Scientist: A phenylalanine on a short strand near the target's N-terminus stands out at this site. The target is a winged helix-turn-helix domain-containing protein from Pseudomonas, and the binder is a nanobody, numbered straight along its chain.

Target: MFGFSYADICLSALTRQVVCNARCVRLKPTGFNMLVFLMENAEQIVSRESLLFNVWGYSFDPGTKILEVQLNYLRKNLVTLQSSIVIQTIRGRGLRLYRSDVR

Starting nanobody: EVQLVESGGGLVQPGGSLRLSCAASGFTISYRYMAWFRQAPGKEREGVSGIRSDGGFTYYADSVKGRFTISSDNAKNTVYLQMNSLRPEDTAVYYCARVRGLLSVYRGDTSGAYWGKGTLVTVSS

The predicted pose of the binder on its target:
Amino acid sequence: MFGFSYADICLSALTRQVVCNARCVRLKPTGFNMLVFLMENAEQIVSRESLLFNVWGYSFDPGTKILEVQLNYLRKNLVTLQSSIVIQTIRGRGLRLYRSDVR
Amino acid sequence: EVQLVESGGGLVQPGGSLRLSCAASGFTISYRYMAWFRQAPGKEREGVSGIRSDGGFTYYADSVKGRFTISSDNAKNTVYLQMNSLRPEDTAVYYCARVRGLLSVYRGDTSGAYWGKGTLVTVSS
Repeated sequence: MFGFSYADICLSALTRQVVCNARCVRLKPTGFNMLVFLMENAEQIVSRESLLFNVWGYSFDPGTKILEVQLNYLRKNLVTLQSSIVIQTIRGRGLRLYRSDVR
Repeated sequence: EVQLVESGGGLVQPGGSLRLSCAASGFTISYRYMAWFRQAPGKEREGVSGIRSDGGFTYYADSVKGRFTISSDNAKNTVYLQMNSLRPEDTAVYYCARVRGLLSVYRGDTSGAYWGKGTLVTVSS
């Protein structure tokens, strides 16, 4: 069931499926949680620290590439979906999710 | 002095419709996550629907999707729940809430929420 909606996508927390028009992907748990967290903060810059805490539960920066790996994973899936949603890196500040067809 | 006042509850026959309103005071609903929860007798409170007032991000529980529509009027500082095709299982006290995010509505996590007093909806022949 696709209870969440933002822009051109719908999401199911139960199945971790994401649909854009007729295209569908199923995200791994961490990627799904990261996407929903970014969507809850759409248009706002979300810091690396905030992402590490809210997606992985870390109160410190482990110094690894776990965020970058998940970001690449999400971007590939958004391309597959042909979604207008963009996750932008704001150098030195964090990430921002927004609709490219409105900005 | 945050207050949420629900209205629009009542008795309605199955298949009927009701529109609930939630008037907020003490804060502006702009850029806030607002939600409806319900609690049926003998059951735990469950999330029904949520909205980010300025963003178009919405949530509906599986049991109500397609039948209920959440909306907001930021100028009136009011959130609405249009309830169509009502069923006896929808009978509950409906609460308006300000929540931290829509995933919390799905999970039923009420940490940090502000609550109204509720409005009773009874769906019965």

How do they meet?

Colleague: That residue, Phe4, lies against the nanobody's CDR2 and CDR3, which also reach a target helix bearing Val36 and Glu40. All structures and binding effects here come from evaluating computer-built interfaces, not from measurement. Each trial is compared with the reference, the best design so far.

Scientist: What does R52F do in CDR2?

Colleague: It underperforms in silico. Arg52 hydrogen-bonds to the backbone of the target's Ala42. Phenylalanine is bulky and cannot donate that bond, and the variant has no dependable placement.

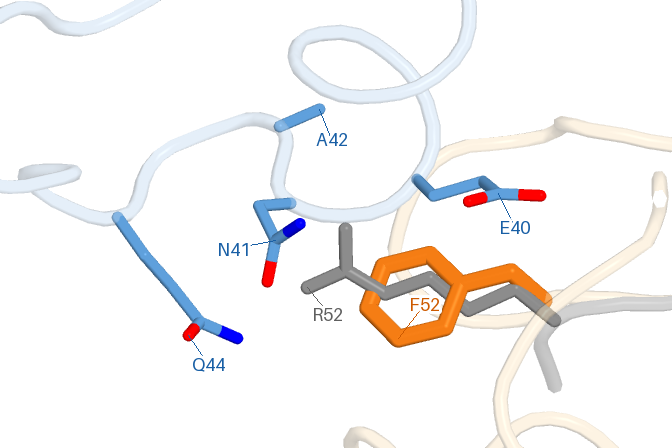
R52F beside the target's Glu40 and Ala42, with the old side chain gray, the new one orange and target residues blue. Only one of the repeated predictions is pictured each time, with dashes for its possible hydrogen bonds; the text counts only contacts that most of the models share.

Scientist: And L103V+Y106L in CDR3?

Colleague: Predicted binding is greatly reduced. Leu103 rests on the target's Val36, its backbone bonding to Glu40, while Tyr106 covers the target's Phe4 and Ala13. The smaller replacements may leave gaps, but the docking is uncertain and this trial cannot separate their effects.

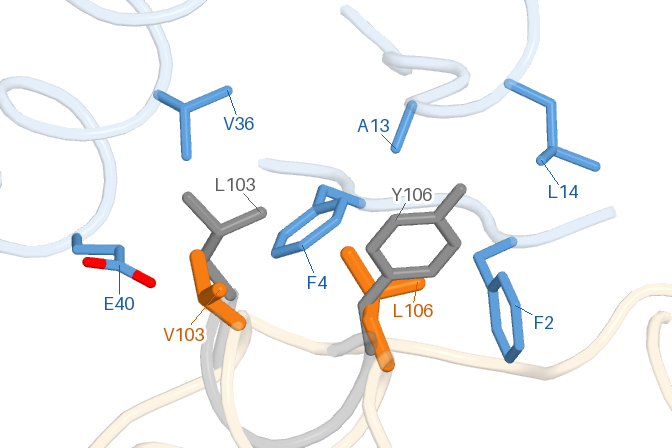
L103V+Y106L with the target's Phe4, Ala13, Val36 and Glu40.

Scientist: What about the neighbouring L102I?

Colleague: That ranks far worse, with no reliable arrangement. Leu102 touches the target's Phe4 and bonds through its backbone to Glu40. Isoleucine is equally greasy but branches nearer the backbone, so shape probably matters.

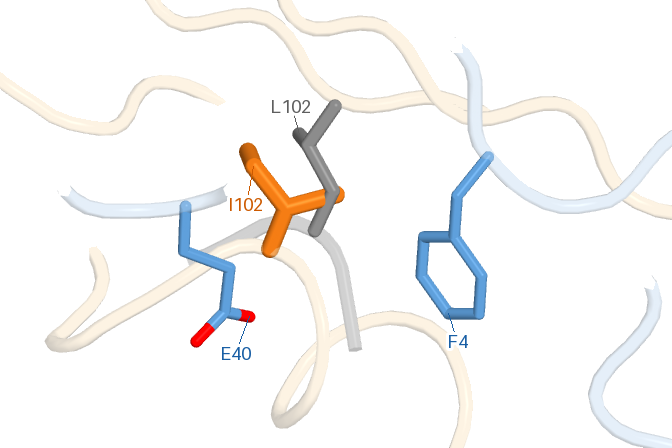
L102I with the target's Phe4 and Glu40.

Scientist: How does L103K fare?

Colleague: It comes out far behind in the prediction. Lysine could in principle pair with the target's Glu40, but no convincing complex emerges. A charge presumably suits the nonpolar Val36 less than leucine does.

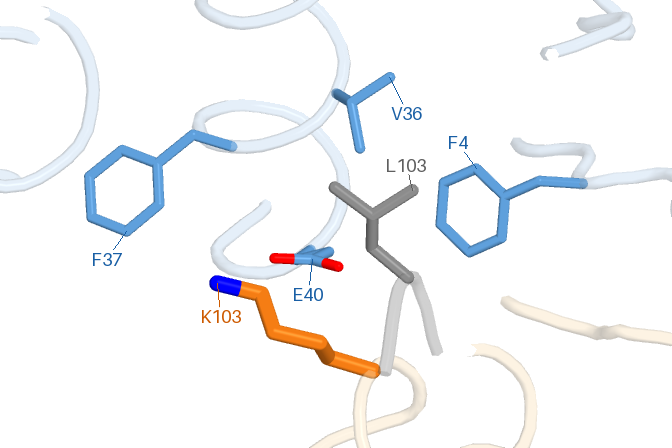
L103K near the target's Phe4, Val36 and Glu40.

Scientist: What happens with Y106D?

Colleague: It is predicted to weaken binding, and the placement becomes doubtful. A short, charged aspartate seems a poor substitute for a ring lying over the target's Phe4 and Ala13.

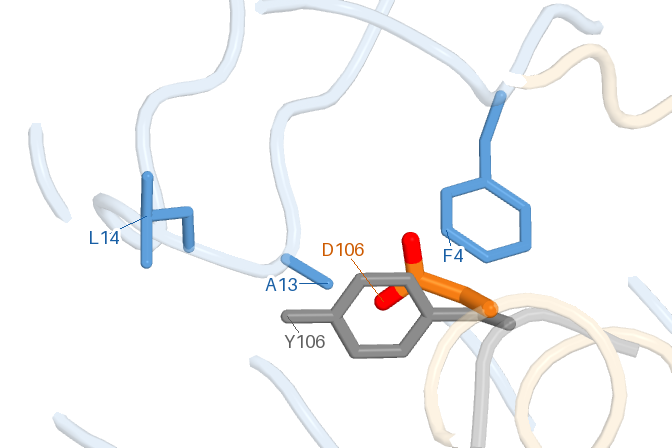
Y106D with the target's Phe4, Ala13 and Leu14.

Scientist: And Y106L by itself?

Colleague: It ranks far worse, again without settled docking. This change alone suffices for a large drop, so the valine in the earlier pair remains unjudged. The target's Phe4 and Ala13 apparently favor tyrosine's broad ring over mere hydrophobicity.

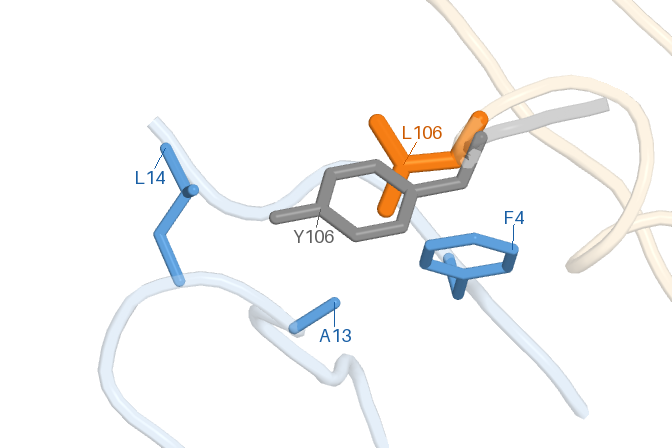
Y106L with the target's Phe4, Ala13 and Leu14.

Scientist: What does T58W do in CDR2?

Colleague: It underperforms heavily in silico. Thr58 pairs backbone to backbone with the target's Ser5. Tryptophan could keep that bond in principle, but its bulk may disturb the pairing; the modelled complex is too uncertain to tell.

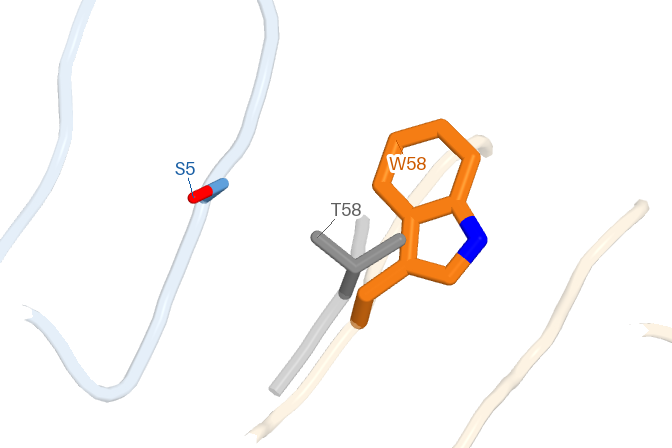
T58W beside the target's Ser5.

Scientist: And F57A next door?

Colleague: Predicted binding falls sharply, and no trustworthy fit remains. Phe57 bridges the target's strand, at Phe4, Ser5 and Tyr6, and its helix, at Met39 and Glu40. A methyl group would leave most of that space empty.

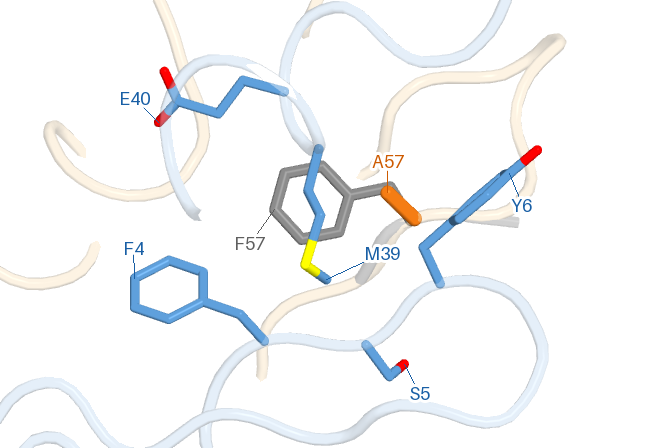
F57A among the target's Phe4, Ser5, Tyr6, Met39 and Glu40.

Scientist: What about R52G?

Colleague: It comes out far ahead in the prediction and becomes the reference. Arginine's bond to the target's Ala42 goes, and glycine only grazes Glu40. However, the binder's Ser53 now hydrogen-bonds to Glu40's backbone, including a backbone-to-backbone link. The binder's Tyr33 switches its bond from Glu40 to the target's Asn41, and Leu103 loses its own to Glu40. Removing bulk probably lets CDR2 settle closer, which fits phenylalanine not helping here.

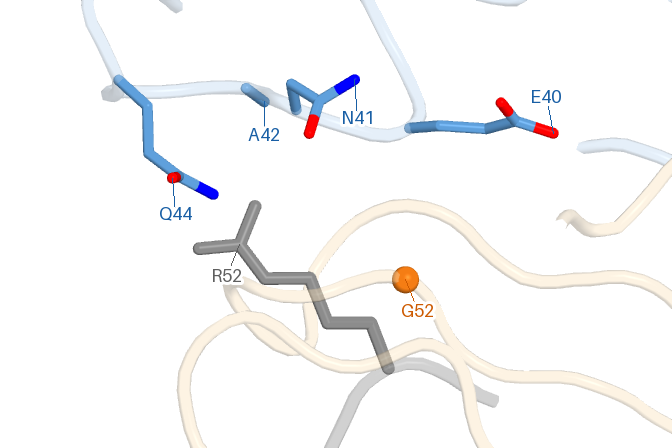
R52G with the target's Glu40, Asn41, Ala42 and Gln44.

Scientist: With Gly52 in place, how does L103N+Y106R do?

Colleague: It ranks far worse. The original residues cover the target's Phe4, Val36 and Ala13, whereas the variant docks differently. Asn103 bonds to the target's Ser50, Arg106 forms a salt bridge with its Glu49, and both touch its Phe53. These contacts apparently cannot replace the nonpolar patch, though neither change can be singled out.

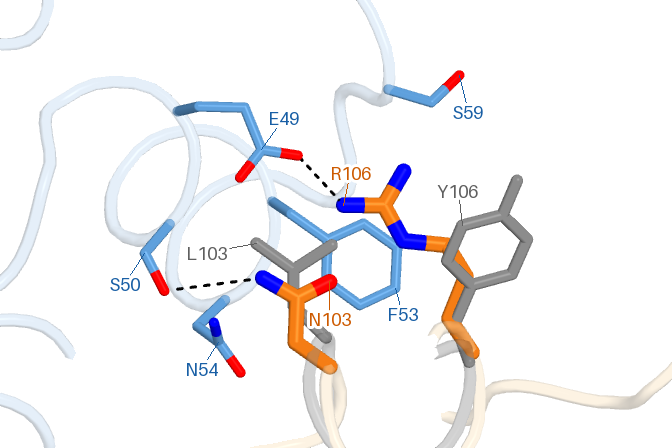
L103N+Y106R near the target's Glu49, Ser50 and Phe53, with the old binder laid onto the new pose.

Scientist: What does Y31N do in CDR1?

Colleague: Predicted binding is reduced. Tyr31 leans on the target's Gln44, while the shorter asparagine makes no lasting contact. Leu103 regains its bond to the target's Glu40, but Ser53 loses its backbone pairing there, possibly the costlier side of the exchange.

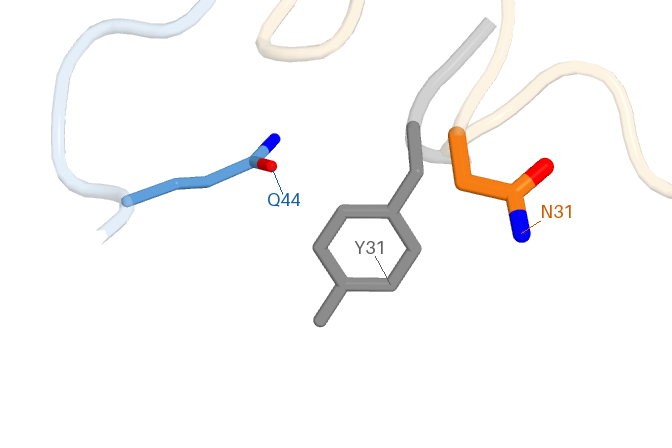
Y31N beside the target's Gln44.

Scientist: And F57I?

Colleague: It underperforms by a wide margin in silico, with no credible placement. In the reference, Phe57 also reaches the target's Val36. As with alanine, a smaller nonpolar side chain seems unable to span strand and helix as the ring does.

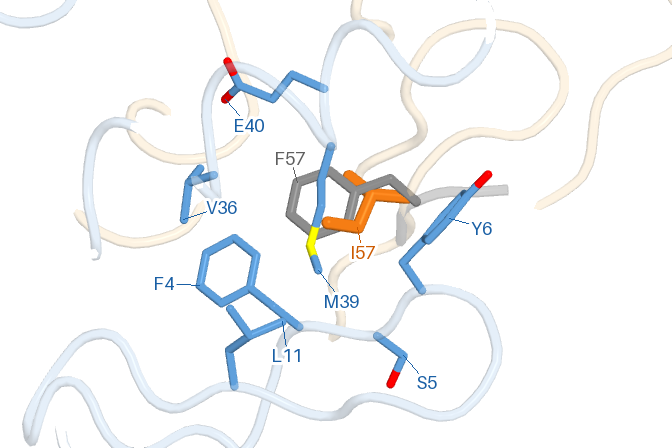
F57I among the target's Phe4, Tyr6, Val36 and Met39, with the variant laid onto the earlier design's pose.

Scientist: How about S53P in CDR2?

Colleague: It ranks worse. Ser53 bonds to the target's Glu40 backbone and Gln44. Proline has neither a backbone NH nor a hydroxyl, and holds no stable contact. The binder's Tyr33 and Leu103 return to bonding with Glu40, apparently without making up the loss.

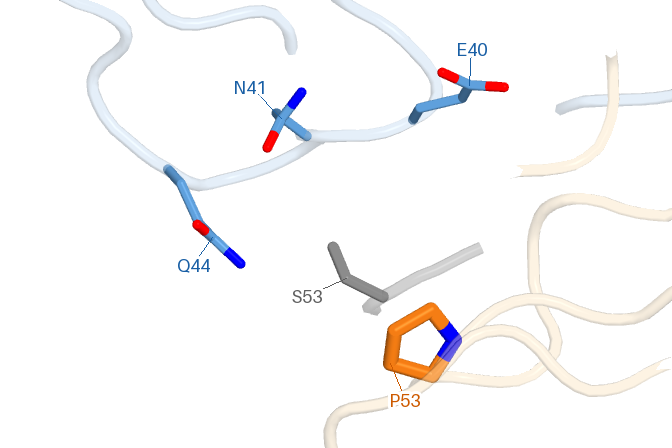
S53P with the target's Glu40, Asn41 and Gln44.

Scientist: And S53H?

Colleague: This is predicted to weaken binding too. Histidine keeps a bond to the target's Gln44 but loses those to Glu40, although the binder's Tyr33 picks one up. Together with proline, this suggests that a small hydrogen-bond donor fits best against that backbone.

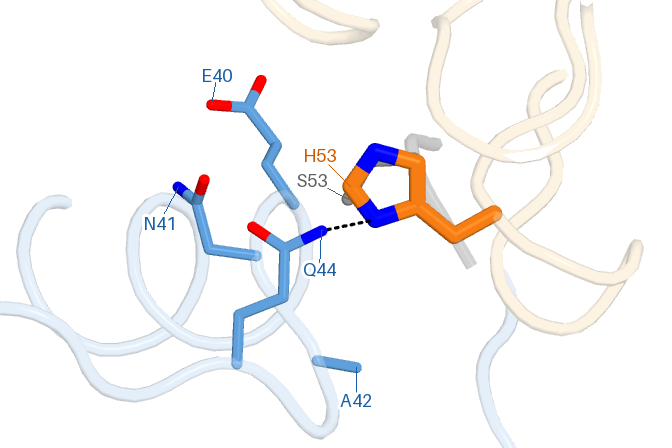
S53H with the target's Glu40, Asn41, Ala42 and Gln44.

Scientist: What comes of Y31N+D54S?

Colleague: The pair outperforms the reference in silico and replaces it. Asp54 in CDR2 touches the target's Ala42 and Glu43, putting like charges close together. Serine removes that repulsion and bonds to Ala42's backbone, while the binder's Thr58 gains a bond to the target's Ser5. Asn31 only brushes the target's Gln44. Since Y31N alone ranks worse, D54S is the likely source of the gain.

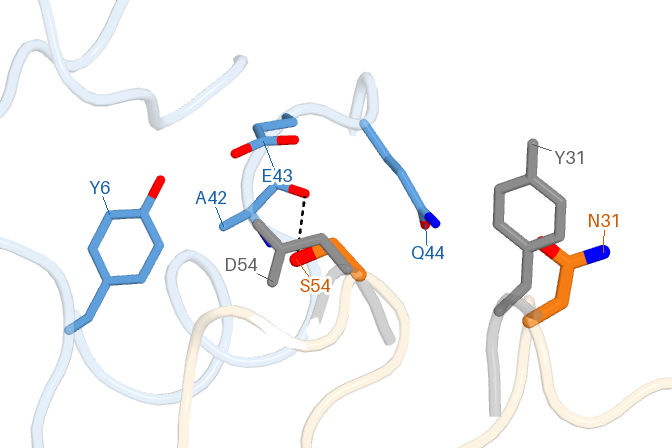
Y31N+D54S with the target's Tyr6, Ala42, Glu43 and Gln44.

Scientist: From there, what does S54M+Y106K do?

Colleague: It comes out behind in the prediction, in a different orientation. Ser54's bond to the target's Ala42 and Tyr106's cover of Phe4 and Ala13 disappear. Met54 instead meets the target's Leu14, Arg16 and Phe32, while Lys106 touches its Phe53 and bonds to its Ser59. Either change could drive the shift.

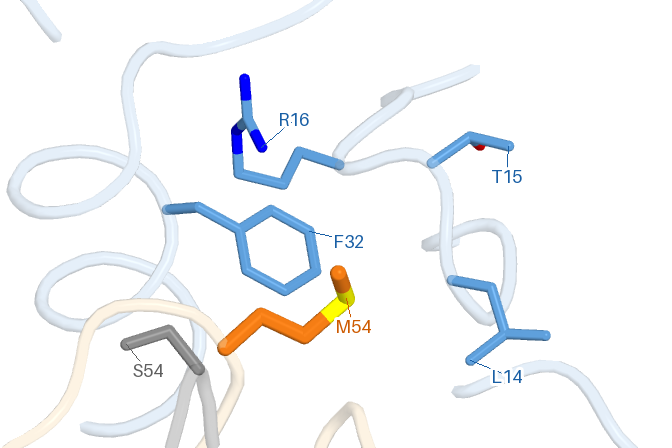
S54M near the target's Leu14, Arg16 and Phe32, with the old binder laid onto the new pose.

Scientist: What about L102F?

Colleague: Predicted binding is much reduced, and the docking is unreliable. Leu102 fits against the target's Phe4 and Glu40, and a ring may crowd that space. With isoleucine also ranking poorly, the preference seems to be for leucine's particular shape.

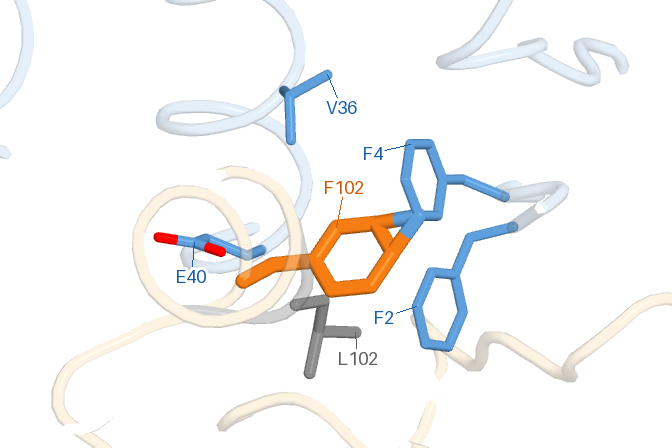
L102F with the target's Phe2, Phe4, Val36 and Glu40.

Scientist: And Y33N in CDR1?

Colleague: Predicted binding is improved, making this the reference. The binder's Tyr33 touches the target's Glu40 and Asn41 and bonds to the latter; asparagine keeps only the Glu40 contact. Ser54 now nestles against the target's Ala42, and Thr58 loses its extra bond to Ser5. These contacts do not clearly explain the gain.

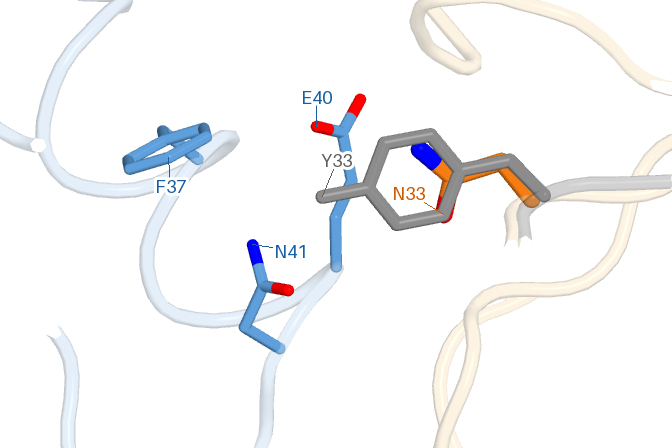
Y33N with the target's Phe37, Glu40 and Asn41.

Scientist: Which design is best overall?

Colleague: The one carrying Y31N+Y33N+R52G+D54S. It ranks far better than the start, and its interface is predicted with confidence.

Final nanobody: EVQLVESGGGLVQPGGSLRLSCAASGFTISNRNMAWFRQAPGKEREGVSGIGSSGGFTYYADSVKGRFTISSDNAKNTVYLQMNSLRPEDTAVYYCARVRGLLSVYRGDTSGAYWGKGTLVTVSS

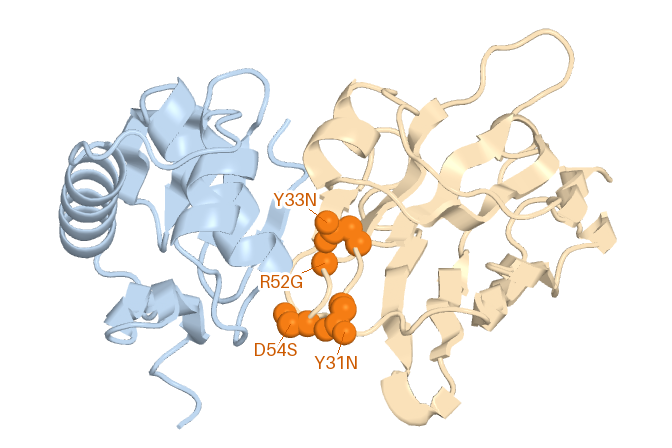
The whole final complex, with the target pale blue, the binder pale orange and side chains that differ from the start as orange spheres.

Scientist: So what does this target want from a binder?

Colleague: The predictions favor nonpolar cover for the target's Phe4, Ala13, Val36 and Met39, supplied by the binder's aromatic Phe57 and Tyr106 and by Leu102 and Leu103. They keep the binder's Thr58 and Tyr60 paired with the backbone of the target's Ser5 and Gly3, with Tyr59 lying over Gly3 and Phe4.

Along the target's Glu40 to Gln44, they favor small binder residues: glycine at 52, serine at 53 to bond with Glu40's backbone, an uncharged serine at 54 and asparagine at 33. They disfavor bulk at binder positions 52, 53 and 58, proline at 53, and probably a negative charge beside the target's Glu43. Above all, they argue against shrinking, reshaping or charging the side chains that surround the target's Phe4.